Substitutions in an antibody Fv against a pyridoxamine 5'-phosphate oxidase-like protein

The target was a pyridoxamine 5'-phosphate oxidase-like domain-containing protein from Lactobacillaceae.

Target sequence: MEQNGLEKVFDGANKLAYATSIDGIPNLRIVNFVWEKETPNIIYFASVRDSKGVQEFLSSEKIAFSTVPEEGNAHVASNNAVGIASKRTLAEMKDKFLADVPDFDKVLALIGDQLDVYEIHIQSTEADLGLGNGTKQVKF

Starting Fv, with heavy (HC) and light (LC) chains each numbered sequentially: VH: QVQLVQSGAEVKKPGASVKVSCKASGYIFTKYLINWVRQAPGQGLEWMGEIRPVSGTTYYDEKFQGRVTMTRDTSISTAYMELSRLRSDDTAVYYCARFDLTKLGGLDYWGQGTTVTVSS VL: DIQMTQSPSFLSASVGDRVTITCRASQSVYNRLAWYQQKPEKAPKRLIYKASNLDSGVPSRFSGSGSGTEFTLTISSLQPEDFATYYCQQYVSNPLTFGQGTKLEIK

All structures and all effects of substitutions were computed, not measured.

The first variant paired HC K31S with HC F99D, which greatly decreased predicted affinity relative to the starting Fv, the initial template. HC K31 had hydrogen-bonded to the backbone of target F57, L58, S60 and G83, while HC F99 had rested against target K87. The variant could not be placed reliably on the target, and either substitution might have been responsible.

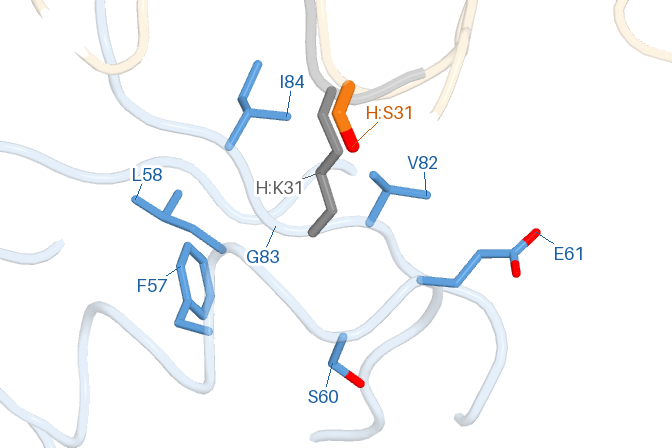
HC K31S is overlaid on the template's pose near target F57, L58, S60 and G83, with the old side chain gray, the new one orange and the target residues blue. Dashes in these pictures mark polar contacts in a single prediction; some don't hold up in repeat predictions, and the text doesn't count them.

The HC L101W variant was predicted to bind far less strongly than the template. The leucine had fitted against target I84, A85 and K87. No dependable binding mode emerged with tryptophan, whose large, flat ring may have been the wrong shape for that space.

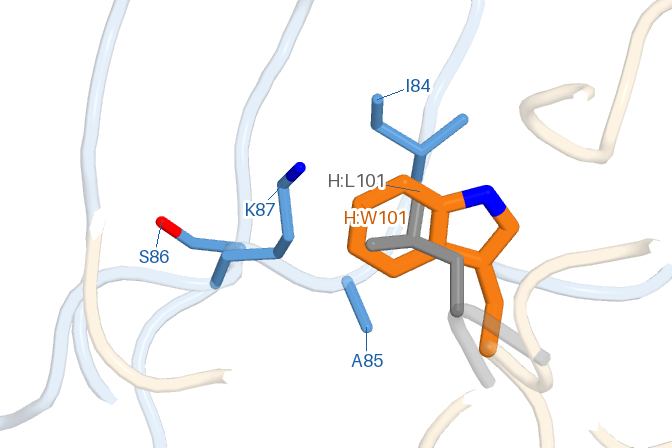
HC L101W is shown beside target I84, A85 and K87.

When HC I28T and LC R32E were introduced together, modelled binding weakened sharply and the placement became uncertain. HC I28 had only grazed target S59 and E61, as LC R32 had target K87 and T89. Such slight contacts did not explain so large a loss.

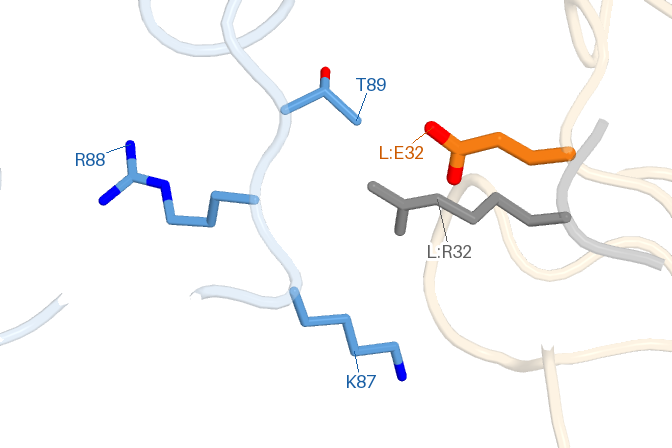
LC R32E is shown beside target K87, R88 and T89.

Once LC L96K was made, the predicted interaction was undermined. The leucine had lain at the edge of target K87, so the new lysine may have brought like charges together, although the variant's structure was too uncertain to confirm this.

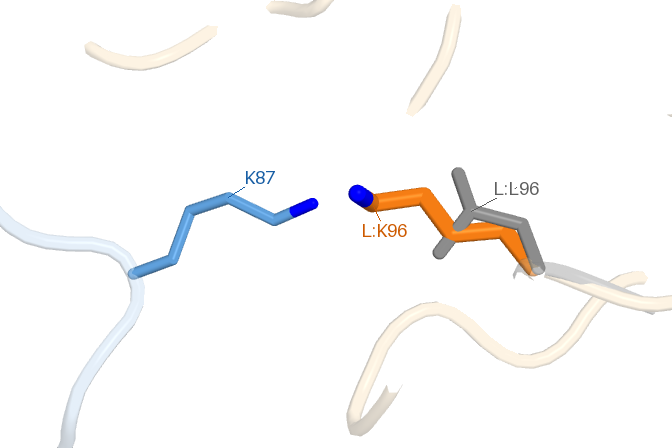
LC L96K is overlaid on the template's pose near target K87.

The Fv bearing HC K31N fell far short of the template in predicted binding and had no well-defined position on the target. The lysine had reached target backbone around the end of a helix, where exposed carbonyls typically welcome a positive charge. Asparagine can donate hydrogen bonds, but probably lacked the necessary length or charge.

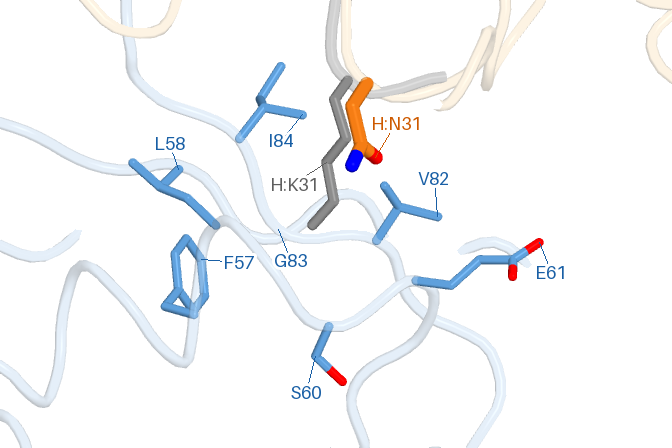
HC K31N is overlaid on the template's pose near target F57, L58, S60 and G83.

Variant HC K31T showed a large loss in computed affinity and gave no trustworthy complex. The short, branched threonine presumably could not span the distance to the target backbone that lysine had engaged.

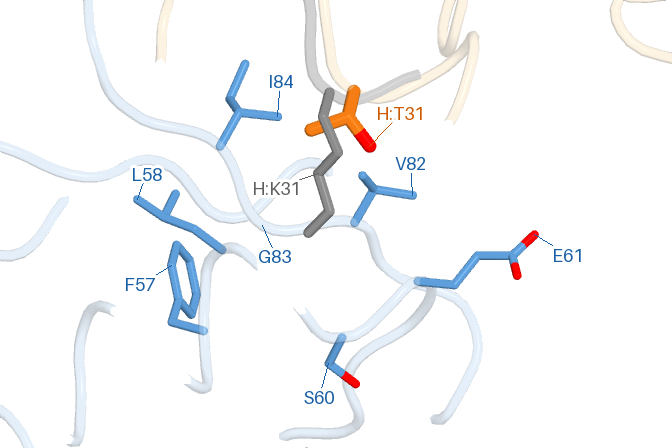
HC K31T is overlaid on the template's pose near target F57, L58, S60 and G83.

Together, HC V54T and HC L101I greatly decreased predicted affinity, leaving the binding mode unresolved. The former put a hydroxyl where valine had met target V82 and H121, and the latter moved the branch point of the side chain facing target I84, A85 and K87. Both preserved size, so polarity or shape may have mattered, but their effects could not be separated.

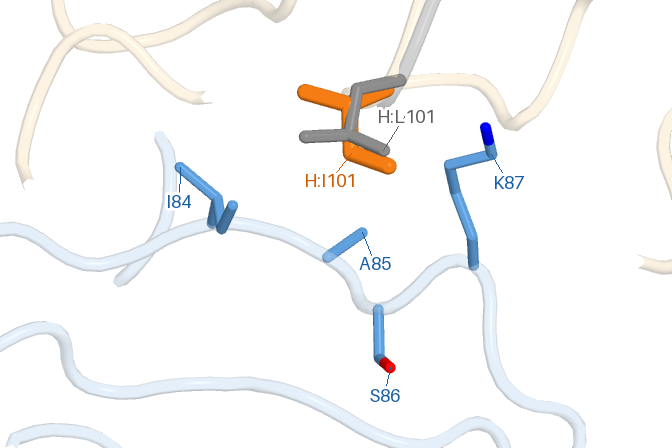
HC L101I is shown beside target I84, A85 and K87.

The variant with HC R52D and HC T102R was predicted to bind less strongly than the template. HC R52 had formed a salt bridge with target E119, which aspartate would tend to repel, and the small HC T102 had lain against target L58, where arginine might fit poorly. Without a reliable structure, neither explanation could be preferred.

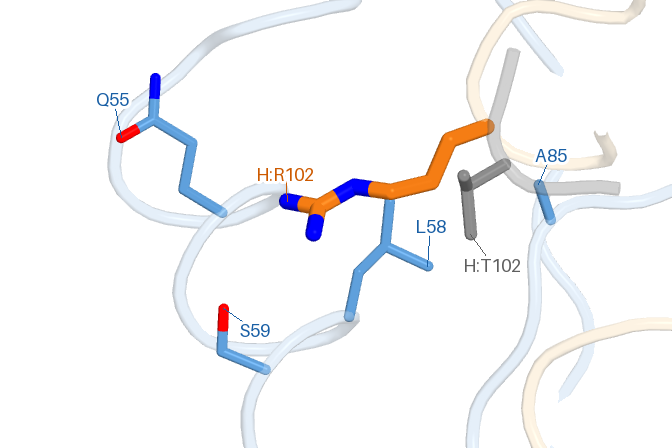
HC T102R is shown beside target Q55, L58, S59 and A85.

When HC R52F was introduced alone, modelled binding weakened greatly and no convincing placement remained. Phenylalanine, like aspartate, could not pair with target E119, which suggested that the arginine's charge helped this template.

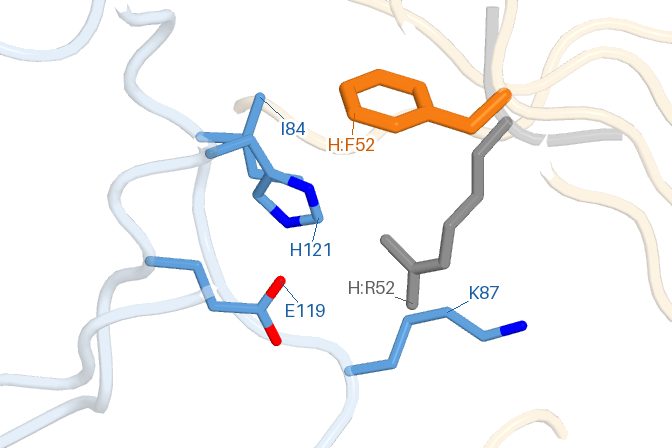
HC R52F is shown beside target I84, K87, E119 and H121.

Once LC Y30D was made, the predicted interaction was strengthened, and this variant became the template. Neither tyrosine nor aspartate made a persistent target contact. Elsewhere, however, LC R32 gained a salt bridge with target E92 and HC L104 settled against target K87. The benefit therefore seemed indirect, perhaps arising from an adjustment of the loops.

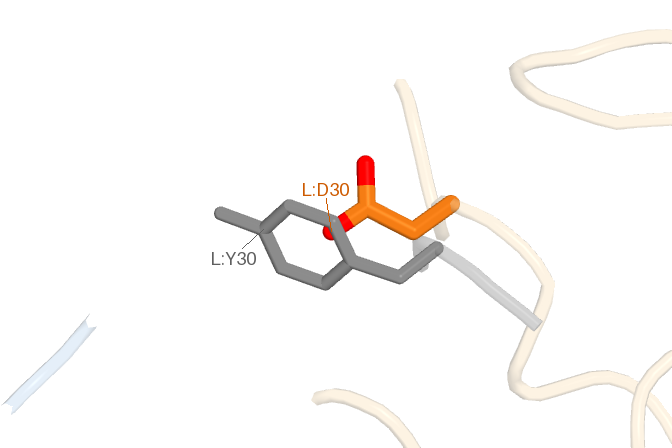
LC Y30D is shown with no target residue near enough to be drawn.

The Fv bearing HC K31V underperformed the new template by a wide margin in predicted binding, and its orientation was left in doubt. A valine side chain can make none of the lysine's hydrogen bonds, and its hydrophobic surface apparently offered no adequate replacement.

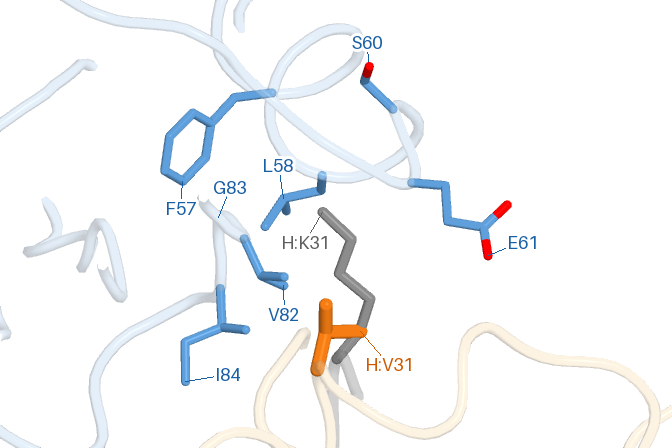
HC K31V is overlaid on the template's pose near target F57, L58, S60 and G83.

Variant HC T102P showed a gain in computed affinity, and the substitution joined LC Y30D in the template. In the preceding template the threonine had only brushed target L58 and A85, whereas proline sat firmly against L58, although HC K31 lost its packing with target G83. The compact nonpolar ring plausibly suited the leucine and may also have stiffened CDR-H3.

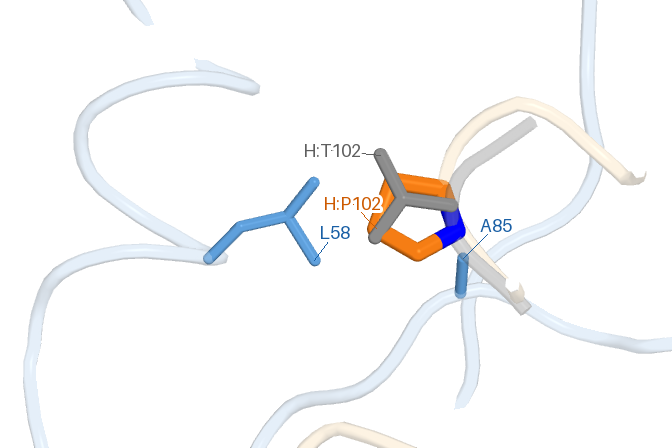
HC T102P is shown beside target L58 and A85.

The HC V54H substitution decreased predicted affinity. Histidine kept the valine's contacts with target V82 and H121 and added a hydrogen bond to H121. Meanwhile LC R32 gained a hydrogen bond to the backbone of target K87, and LC N94 lost its bond to that residue. The new bonds may not have repaid this loss or the cost of burying a polar ring.

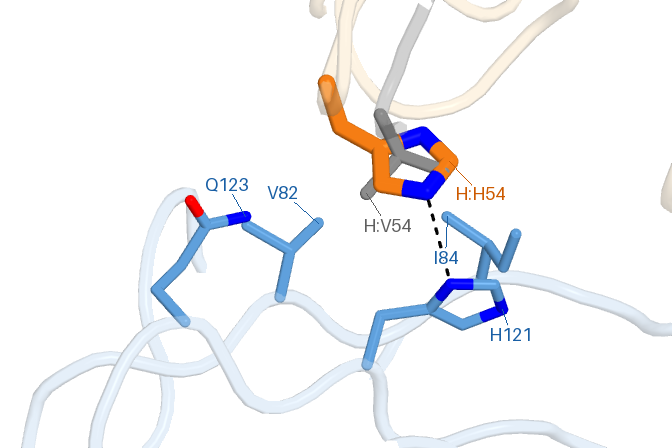
HC V54H is shown beside target V82, I84, H121 and Q123.

The variant combining HC K31N with LC R32Q was predicted to bind less strongly than the template. Asparagine bonded to the backbone of target L58, whereas lysine had reached F57, S60 and G83. Glutamine gave up the salt bridge with target E92 and merely skimmed target T89. HC L101 gained contact with target I84, while HC L33 lost contact with target K87. The earlier result for HC K31N alone implicated that substitution, but the share of LC R32Q remained unknown.

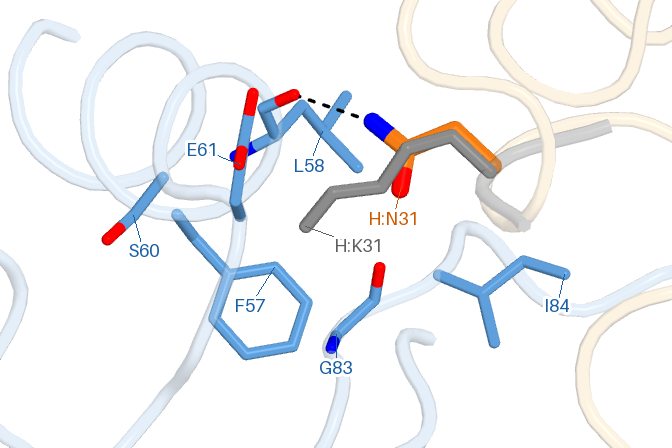
HC K31N is shown beside target F57, L58, S60 and G83.

When HC L101V was introduced, modelled binding weakened sharply and the complex became ill-defined. The template's leucine had leaned on target K87, which the shorter valine may not have reached. Taken with the tryptophan result, this suggested a narrow tolerance for size and shape.

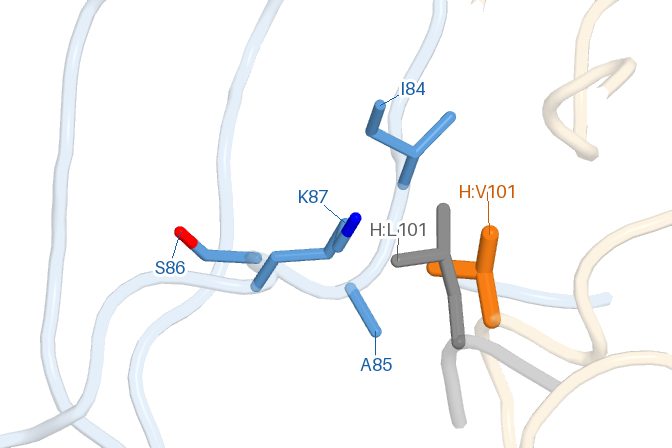
HC L101V is shown beside target I84, A85 and K87.

Once HC L33Y and LC V92K were made, the predicted interaction was strengthened, and both were kept. Tyrosine, like leucine, lay against target K87, and its aromatic face may have better suited the lysine. Neither residue at LC position 92 touched the target consistently, while HC K31 recovered its packing with target G83. The gain could not be assigned to either substitution alone.

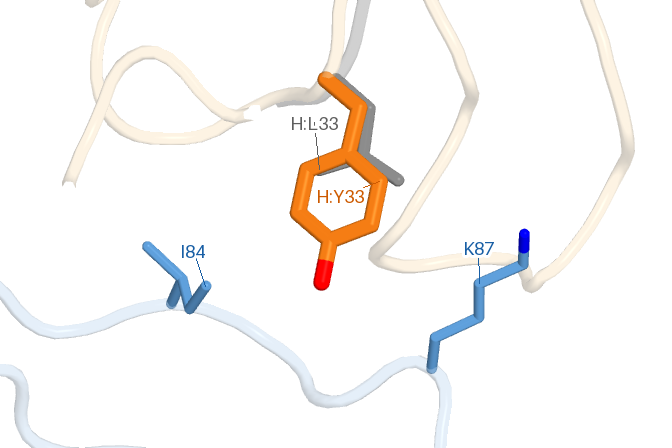
HC L33Y is shown beside target I84 and K87.

The best design thus carried HC L33Y, HC T102P, LC Y30D and LC V92K. It was predicted to bind far better than the starting Fv, with a confidently modelled interface.

Final sequence: VH: QVQLVQSGAEVKKPGASVKVSCKASGYIFTKYYINWVRQAPGQGLEWMGEIRPVSGTTYYDEKFQGRVTMTRDTSISTAYMELSRLRSDDTAVYYCARFDLPKLGGLDYWGQGTTVTVSS VL: DIQMTQSPSFLSASVGDRVTITCRASQSVDNRLAWYQQKPEKAPKRLIYKASNLDSGVPSRFSGSGSGTEFTLTISSLQPEDFATYYCQQYKSNPLTFGQGTKLEIK

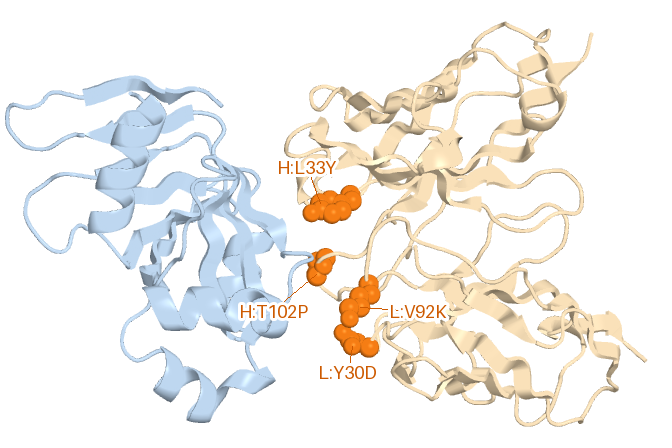
The whole final complex is shown with the target pale blue, the Fv pale orange and the side chains that differ from the start as orange spheres.

Overall, the predictions favored a binder that reached the target backbone around F57, S60 and G83 with a long, positive side chain, HC K31. They also favored enclosing target K87 with a carboxylate at HC E50, a hydrogen-bonding partner at LC N94, and aromatic or aliphatic side chains at HC Y33, F99, L101 and L104, although not all of these were tested individually. Compact nonpolar residues suited the neighboring surfaces, with HC P102 against target L58 and HC V54 against target V82 and H121. Outside the direct contacts, aspartate was preferred to tyrosine at LC position 30.

The predictions disfavored shorter, neutral replacements for HC K31, larger or smaller ones for HC L101, histidine at HC position 54, and lysine at LC position 96 beside target K87. They also argued against replacing HC R52, although its salt bridge was not among the final design's main contacts.